Scientist: An isoleucine on a strand of the target lies within reach of two binder helices and a binder strand. It belongs to an Alba-like domain-containing DNA/RNA-binding protein from sand flies (Phlebotominae).

The target sequence is: MGKNKKRQRQEKVHKVEAKESQSCKESSSDGAPTMTVKSGTKVENVLKFSRKTLEEGKHRKIFWTGNGKAITRTISCAETLKRHFQLHQVTEISQESAQEGAGKVTYIPSIRILQSLDKIDPSTPG

The starting minibinder, 81 residues long, is: NEEDIEILAAALSFLLDYLEKADDEELIKKFLGEPLKSKNSYIRVKKPGSGKIYSQSEVKRALKKLAKENSFAKYFYEKYF

Predicted structure:
Amino acid sequence: MGKNKKRQRQEKVHKVEAKESQSCKESSSDGAPTMTVKSGTKVENVLKFSRKTLEEGKHRKIFWTGNGKAITRTISCAETLKRHFQLHQVTEISQESAQEGAGKVTYIPSIRILQSLDKIDPSTPG
Amino acid sequence: NEEDIEILAAALSFLLDYLEKADDEELIKKFLGEPLKSKNSYIRVKKPGSGKIYSQSEVKRALKKLAKENSFAKYFYEKYF
């Protein structure tokens, strides 16, 4: 078969480096990557990385996390990934405190979604 | 224990009220409801402060209790239980 060398661009190294520093900061050991979703997150990029990670077998699970207004986007990402893989899932809901000043505490909901190609033990911390 | 279920119900009430304001309410309802019926997925809640993890069984008990007073929780109970 013909081999296609479409890679004449030097942008590949920069793109990988930026993605690694964005998504792997919170989980830089041999543990599964955690995708932190914020209002400014480029969903296309984190989904592409997540698909590649599972397709190549580097990890068999990933995590999604998001707070407050970002929860909807976080769920959307997780649901989108499920279209490409048969995933087992643990959804953990919590509250995060936000300090606004002395004696003023605001709570917002937080979500952490584990998705795994393998069965998940319900007792696993996550 | 009933005291833990009351605390969990209060936390769930807070979460549900917050999520009712979300733009994609239907997506959130589906996403949170499906684990309540499935063996391959589950949902759990982390207690503020202590970090105690409530099991899916405890979450279901709290939602059933909350459904008597909260119409949003009643929707979850009737659709996914």
């Amino acid at each position: 078969m013909g081999k296609n060398k479409k890679r004449q661009r030097q942008e590949k190294v920069h793109k990988v480096e930026a993605k690694e520093s964005q998504s792997c900061k919170e989980s830089s050991s041999d543990g599964a990557p955690t995708m932190t979703v914020k209002s400014g997150t480029k969903v296309e990029n984190v989904l592409k990385f997540s698909r590649k990670t599972l397709e190549e077998g580097k990890h068999r699970k990933i995590f999604w996390t998001g707070n407050g207004k970002a929860i909807t986007r976080t769920i959307s990402c997780a649901e989108t990934l499920k279209r490409h893989f048969q995933l087992h899932q643990v959804t953990e809901i919590s509250q995060e405190s936000a300090q606004e000043g002395a004696g003023k505490v605001t709570y917002i909901p937080s979500i952490r979604i584990l998705q795994s190609l393998d069965k998940i033990d319900p007792s696993t911390p996550g | 224990n009933e005291e833990d279920i009351e605390i969990l119900a209060a936390a769930l009430s807070f979460l549900l009220d917050y999520l009712e304001k979300a733009d994609d309410e239907e997506l959130i309802k589906k996403f949170l409801g499906e684990p309540l019926k499935s063996k391959n997925s589950y949902i759990r809640v982390k207690k503020p402060g202590s970090g105690k993890i409530y099991s899916q069984s405890e979450v279901k008990r709290a939602l059933k209790k909350l459904a008597k007073e909260n119409s949003f929780a009643k929707y979850f109970y009737e659709k996914y239980f």

How do they fit together?

Colleague: The structures are computed, as is every verdict on whether binding rises, falls or holds; nothing is measured. That isoleucine is I93. Binder Y42, R44 and K46 pair their backbone with target Q89, T91 and I93. Binder F14, L15, Y18 and L19, on the first helix, cover a patch around target I71, I93 and P109, while the second helix brings L27 and F31 against the target helix around I75. Each round builds on the best design so far, the incumbent, and is compared with it.

Scientist: Is the R44H variant a poorer binder than the starting design?

Colleague: No, it is predicted to be equivalent, so the start remains the incumbent. Histidine keeps the strand pairing and replaces arginine's salt bridge to target E92 with a hydrogen bond. Contacts with target V90 and T124 disappear. That suggests the salt bridge is dispensable.

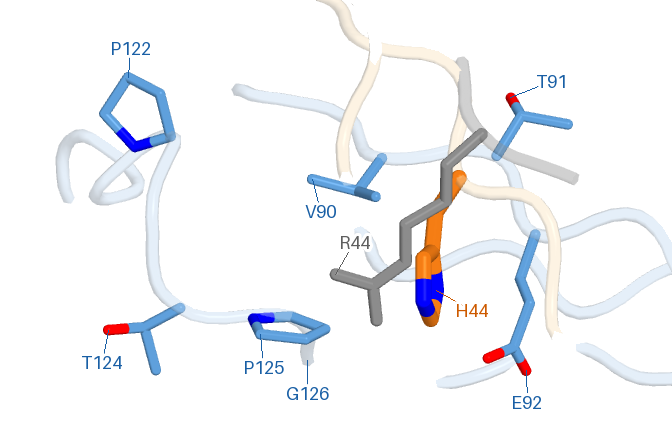
R44H near target V90, E92 and P125, with the old side chain gray, the new one orange and target residues blue. These views use one predicted model apiece and draw its polar contacts as dashes; the text counts only contacts that most of the models share.

Scientist: What are F31D and V45A together likely to do to binding?

Colleague: Likely nothing, and neither is kept. Binder F31 reaches a broad patch including target I75, E79 and T91, whereas aspartate meets only S76. Binder position 45 just grazes target I93 either way. A new salt bridge from binder K79 to target E79 may help offset the missing ring.

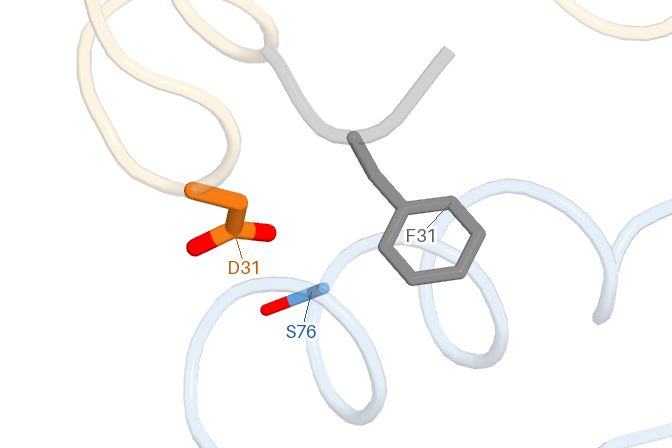
F31D beside target S76, with the old binder superimposed on the new pose.

Scientist: Suppose I claim that R44V with P48Y binds better than the incumbent. Agree or disagree?

Colleague: Disagree; it is predicted to bind far worse. Valine cannot reproduce arginine's polar side-chain contacts, and tyrosine adds bulk where a loop proline meets target Q95. The variant has no reliable modelled placement, and either substitution could be responsible.

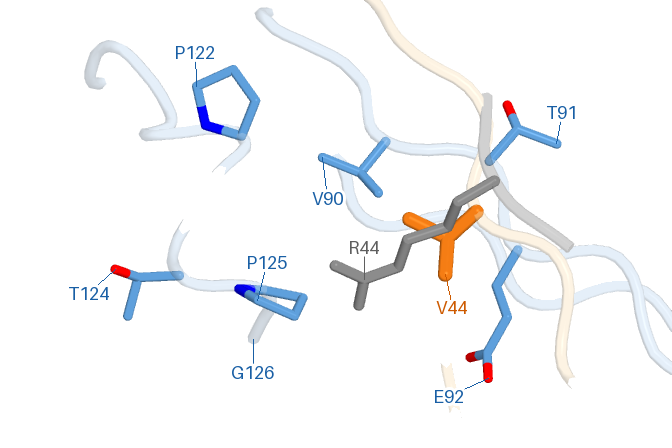
R44V with target V90, T91, E92 and P125.

Scientist: Do L19F and I43R make the association less stable?

Colleague: Yes, far less stable in the prediction. Binder L19 rests against target I71, and binder I43 against target T91 and I93. No dependable complex emerges. A charge in that greasy contact could be costly, but so could crowding by the larger ring.

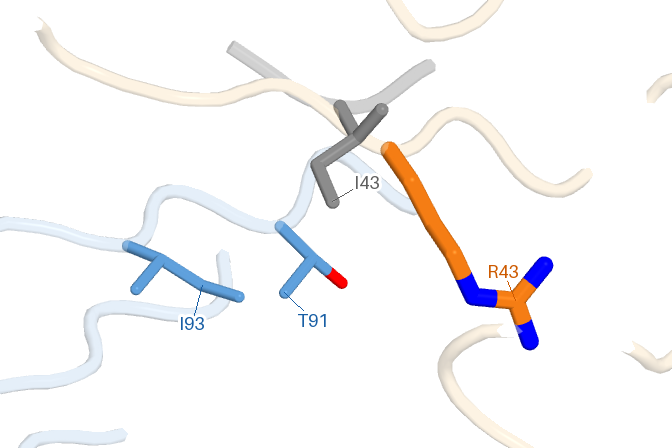
I43R beside target T91 and I93.

Scientist: Is the variant with F14V and R44N a poorer binder than the incumbent?

Colleague: No, it is modelled as equivalent, and the incumbent stays. Valine touches target P109 in place of phenylalanine's Q95 and Y107. Asparagine retains the strand pairing and touches target E92 without a salt bridge. New contacts from the binder's first helix, including L15 with target I71, may compensate.

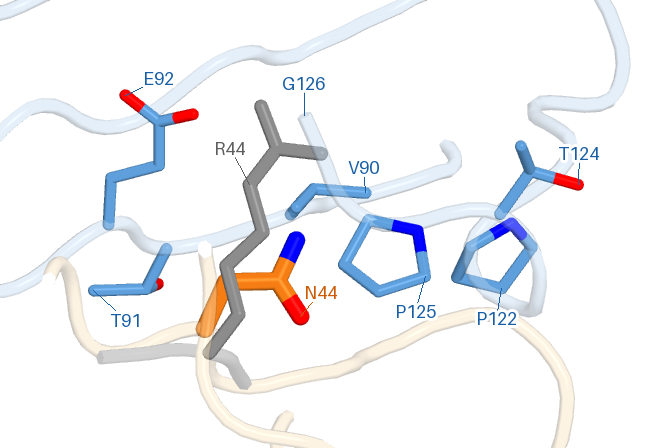
R44N among target V90, T91, E92 and P125.

Scientist: What's R44P likely to do to binding?

Colleague: Likely diminish it greatly. Binder R44 makes backbone hydrogen bonds with target T91 and I93. Proline lacks an amide hydrogen and suits a strand poorly, so broken pairing is a reasonable inference, though there is no trustworthy structure to confirm it.

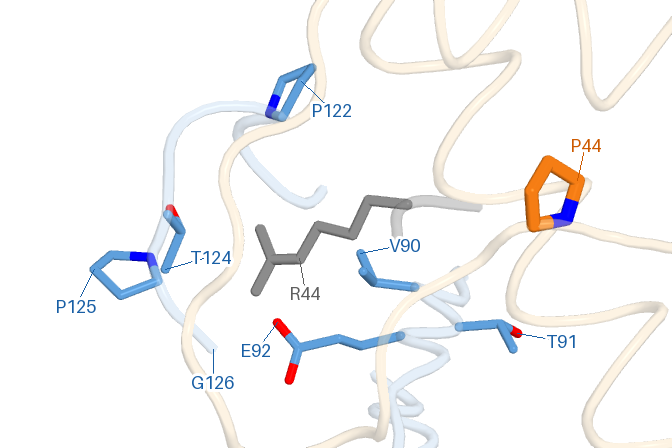
R44P near target T91 and E92, with the variant superimposed on the earlier design's pose.

Scientist: My claim is that L27M binds better than the incumbent. Do you agree?

Colleague: I disagree; it is expected to bind worse. Leucine lies against target I75 and S76. The more flexible methionine might fit there less well, but the variant's placement is too uncertain for contacts to explain the loss.

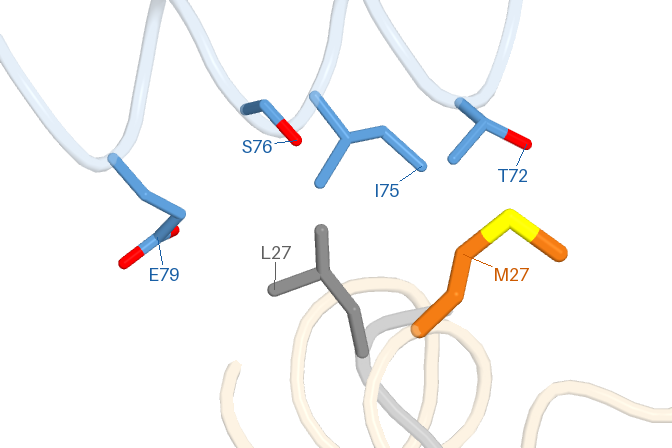
L27M with target T72, I75, S76 and E79.

Scientist: Does D24N make the association less stable?

Colleague: No, computed stability is about the same, so D24 stays. This binder loop residue touches target T72, and asparagine only brushes it. The charge seems to matter little in this design.

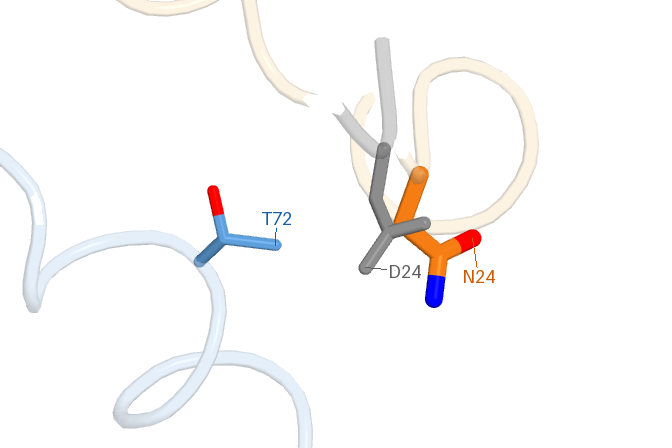
D24N beside target T72.

Scientist: Is R44N on its own a poorer binder than the incumbent?

Colleague: Yes, it is predicted to be poorer, with no well-defined complex. Asparagine lacks arginine's charge for target E92 and its reach toward T124. Yet the same substitution is tolerated alongside F14V, so its cost appears to depend on the rest of the binder. The contacts don't establish why.

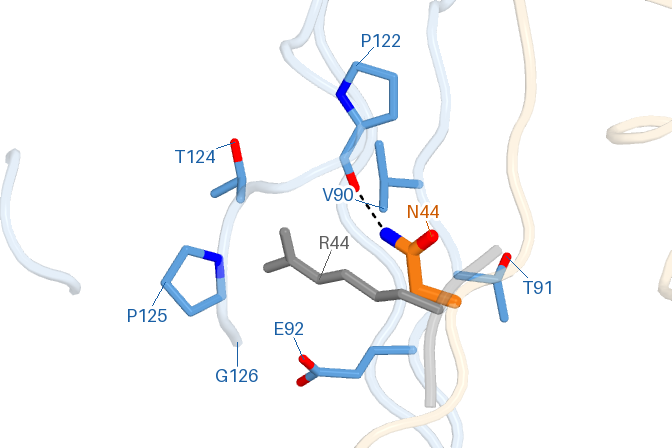
R44N with target V90, E92, T124 and P125.

Scientist: What are F31D and K79R likely to do to binding?

Colleague: Likely enhance it, and both pass into the new incumbent. Aspartate trades the ring's broad contact for a hydrogen bond to target S76. Binder K79 has no steady partner, whereas arginine forms a salt bridge with target E79, despite the target's positive K82 nearby. On the same fourth helix, binder F76 meets target I75 and binder Y80 hydrogen-bonds to target Q89. Recruiting that helix may explain the gain, though neither substitution appears alone.

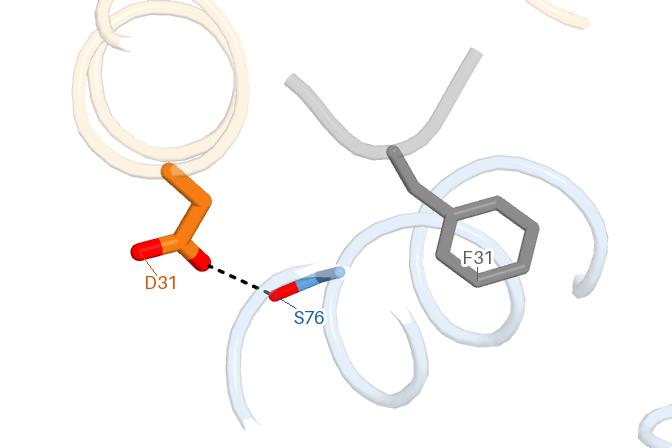
F31D beside target S76, with the old binder overlaid on the new pose.

Scientist: I claim that L32H with V45S binds better than this incumbent. Agree or disagree?

Colleague: Disagree; predicted binding is far worse. Binder L32 now contacts target I75, and binder V45 skims target I93. Both substitutions put polar groups near hydrophobic side chains, which may be unfavorable, but no reliable structure emerges and their effects can't be separated.

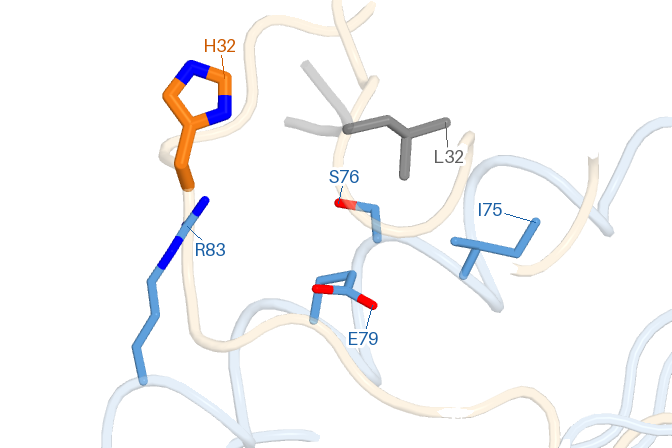
L32H near target I75, S76, E79 and R83, with the variant overlaid on the earlier design's pose.

Scientist: Does S41V make the association less stable?

Colleague: No, the modelled association becomes more stable, and V41 is carried forward. Serine hydrogen-bonds to target K82 in the incumbent, while valine nestles against that lysine. Valine favors strands, and lysine has a long hydrocarbon stem, so both features may help. Elsewhere, binder D24 gains a salt bridge to target R73, and binder F72 and Y75 reach target T72 and I75, although binder N40 loses its hydrogen bond to target H88.

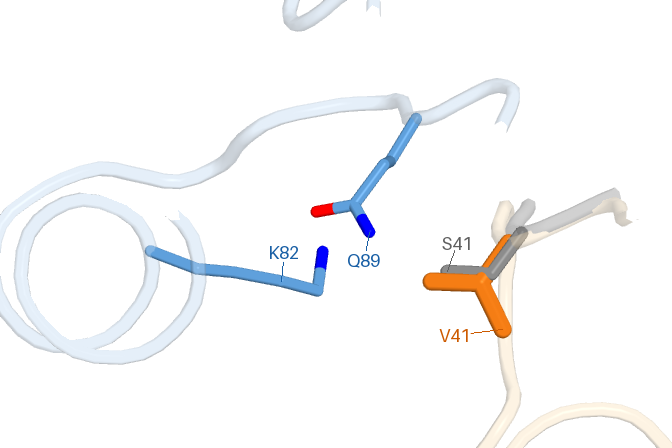
S41V beside target K82 and Q89.

Scientist: Is the D24S variant a poorer binder than the incumbent?

Colleague: Yes, it is computed to be poorer. Aspartate now has a hydrogen bond to target T72 as well as the salt bridge to R73, and the short, neutral serine holds neither. Binder A22 also leaves target T72. D24N may be tolerated in the earlier design because there is no salt bridge there to lose.

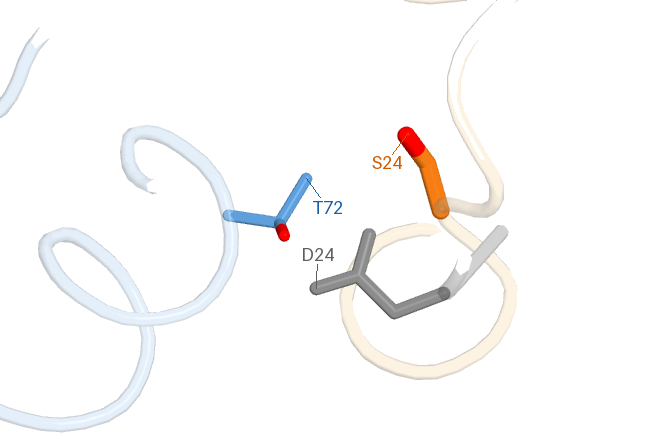
D24S beside target T72, with the old binder superimposed on the new pose.

Scientist: What's L32F likely to do to binding?

Colleague: Likely enhance it, and this variant becomes the incumbent. By this round, binder L32 has no consistent target contact. Phenylalanine reaches T72 and I75 on the target helix, so the larger ring plausibly fills space that leucine leaves open.

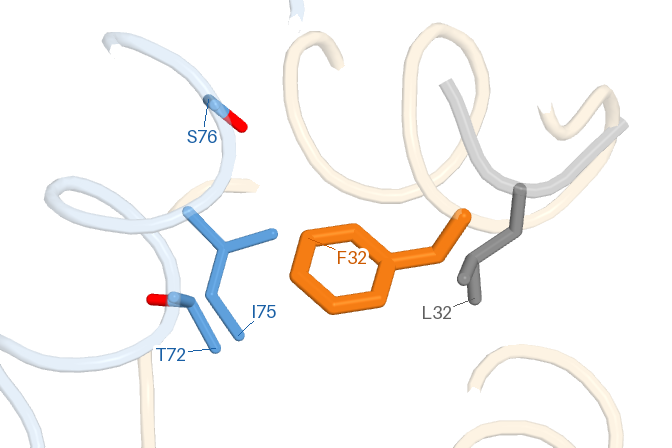
L32F with target T72, I75 and S76.

Scientist: Say I claim that L15K binds better than the incumbent. Do you agree?

Colleague: I disagree; it is predicted to bind far worse. Leucine sits among target I71, I93 and P109. Lysine keeps P109 but gives up the isoleucines and hydrogen-bonds to target Q95, while binder F14 loses much of its contact. This hydrophobic patch seems to accommodate a charge poorly.

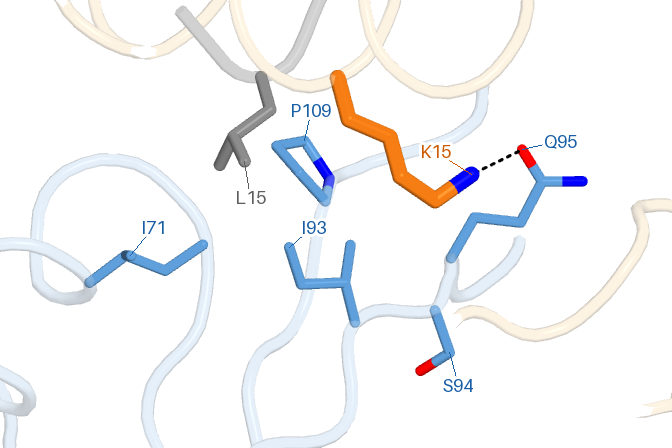
L15K among target I71, I93, Q95 and P109.

Scientist: Do E34P and R79I make the association less stable?

Colleague: Yes, the computed association is far less stable. Binder E34 has no steady contact, while proline gains a backbone hydrogen bond to target R83. Isoleucine loses arginine's salt bridge to target E79, and binder D31 loses packing against target S76 and E79. The missing bridge, a reshaped loop or both could account for it.

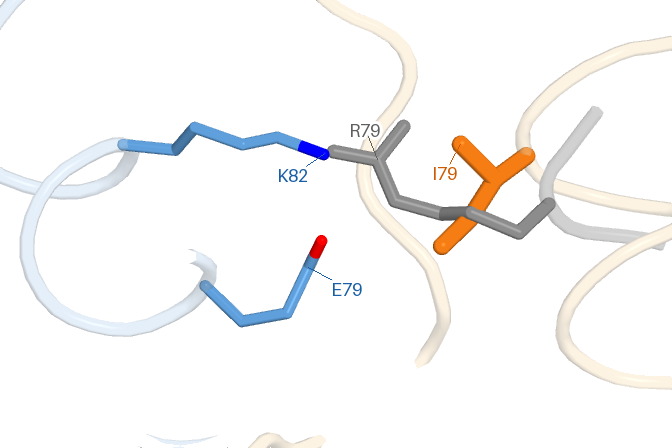
R79I beside target E79 and K82.

Scientist: Is the F14L variant a poorer binder than the incumbent?

Colleague: No, it is expected to be equivalent, and F14 stays. Leucine keeps contact with target Y107 and P109 while losing Q95 and I108. A smaller hydrophobic side chain seems sufficient.

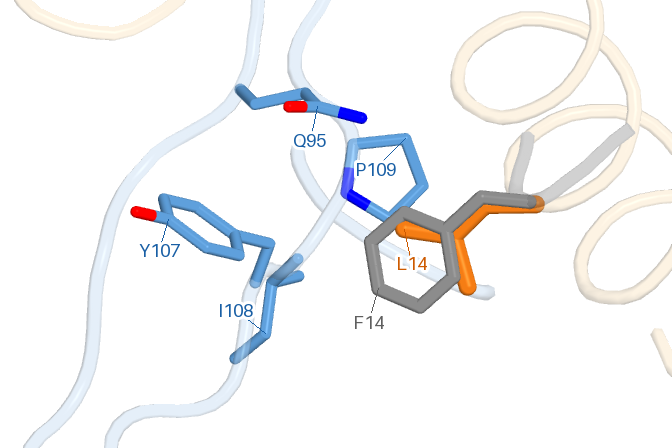
F14L with target Q95, Y107, I108 and P109.

Scientist: What's Y42D likely to do to binding?

Colleague: Likely diminish it sharply. Tyrosine pairs its backbone with target Q89 and T91 and lies against V90 and P122. Aspartate offers little nonpolar surface and is a poor strand former, so both roles may suffer, though the variant can't be placed with confidence.

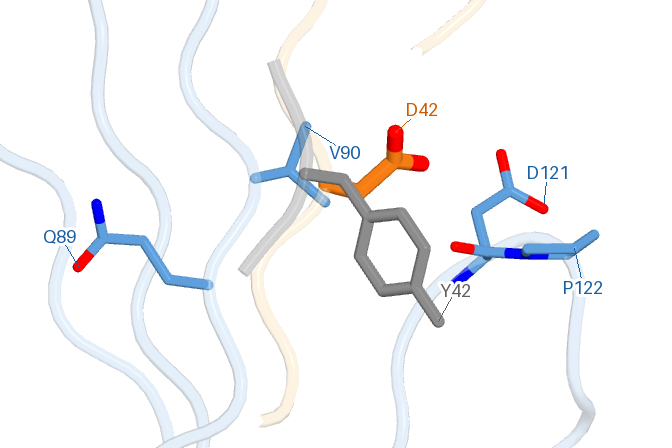
Y42D near target Q89, V90, D121 and P122.

Scientist: Which design comes out best overall?

Colleague: The one carrying F31D, L32F, S41V and K79R. It is predicted to bind far better than the start, with a confidently modelled interface.

Its sequence is: NEEDIEILAAALSFLLDYLEKADDEELIKKDFGEPLKSKNVYIRVKKPGSGKIYSQSEVKRALKKLAKENSFAKYFYERYF

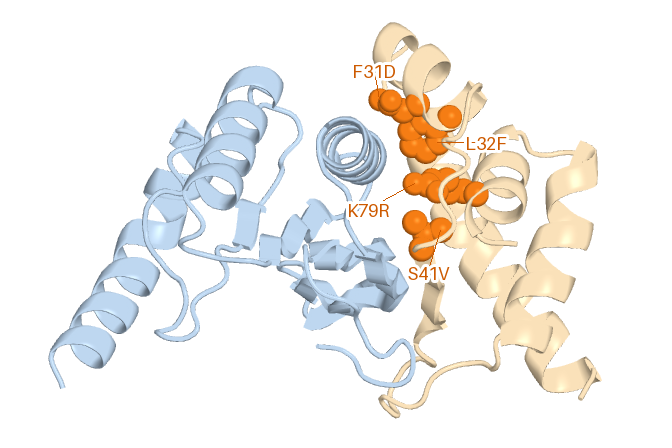
The final complex, with the target pale blue, the binder pale orange and side chains that differ from the start as orange spheres.

Scientist: So what does this target want from a binder?

Colleague: The predictions favor a binder strand paired along target Q89 to I93, with valine at 41, tyrosine at 42, a hydrophobic residue at 43, and arginine or histidine at 44. They favor nonpolar cover around target I71, I93 and P109, especially from binder L15, while position 14 tolerates a smaller hydrophobic side chain. Along the target helix, they favor binder F32 against I75, with complementary polar groups around it: binder D24 for target R73, binder D31 for target S76 and R83, and binder R79 for target E79.

In the binder, they argue against proline at 44, aspartate at 42 and lysine at 15, and less strongly against methionine at 27 or serine at 24. Asparagine at 44 depends on context. The paired substitutions also counsel caution about putting polar groups on hydrophobic contacts or removing the charge at binder position 79, though they isolate neither effect.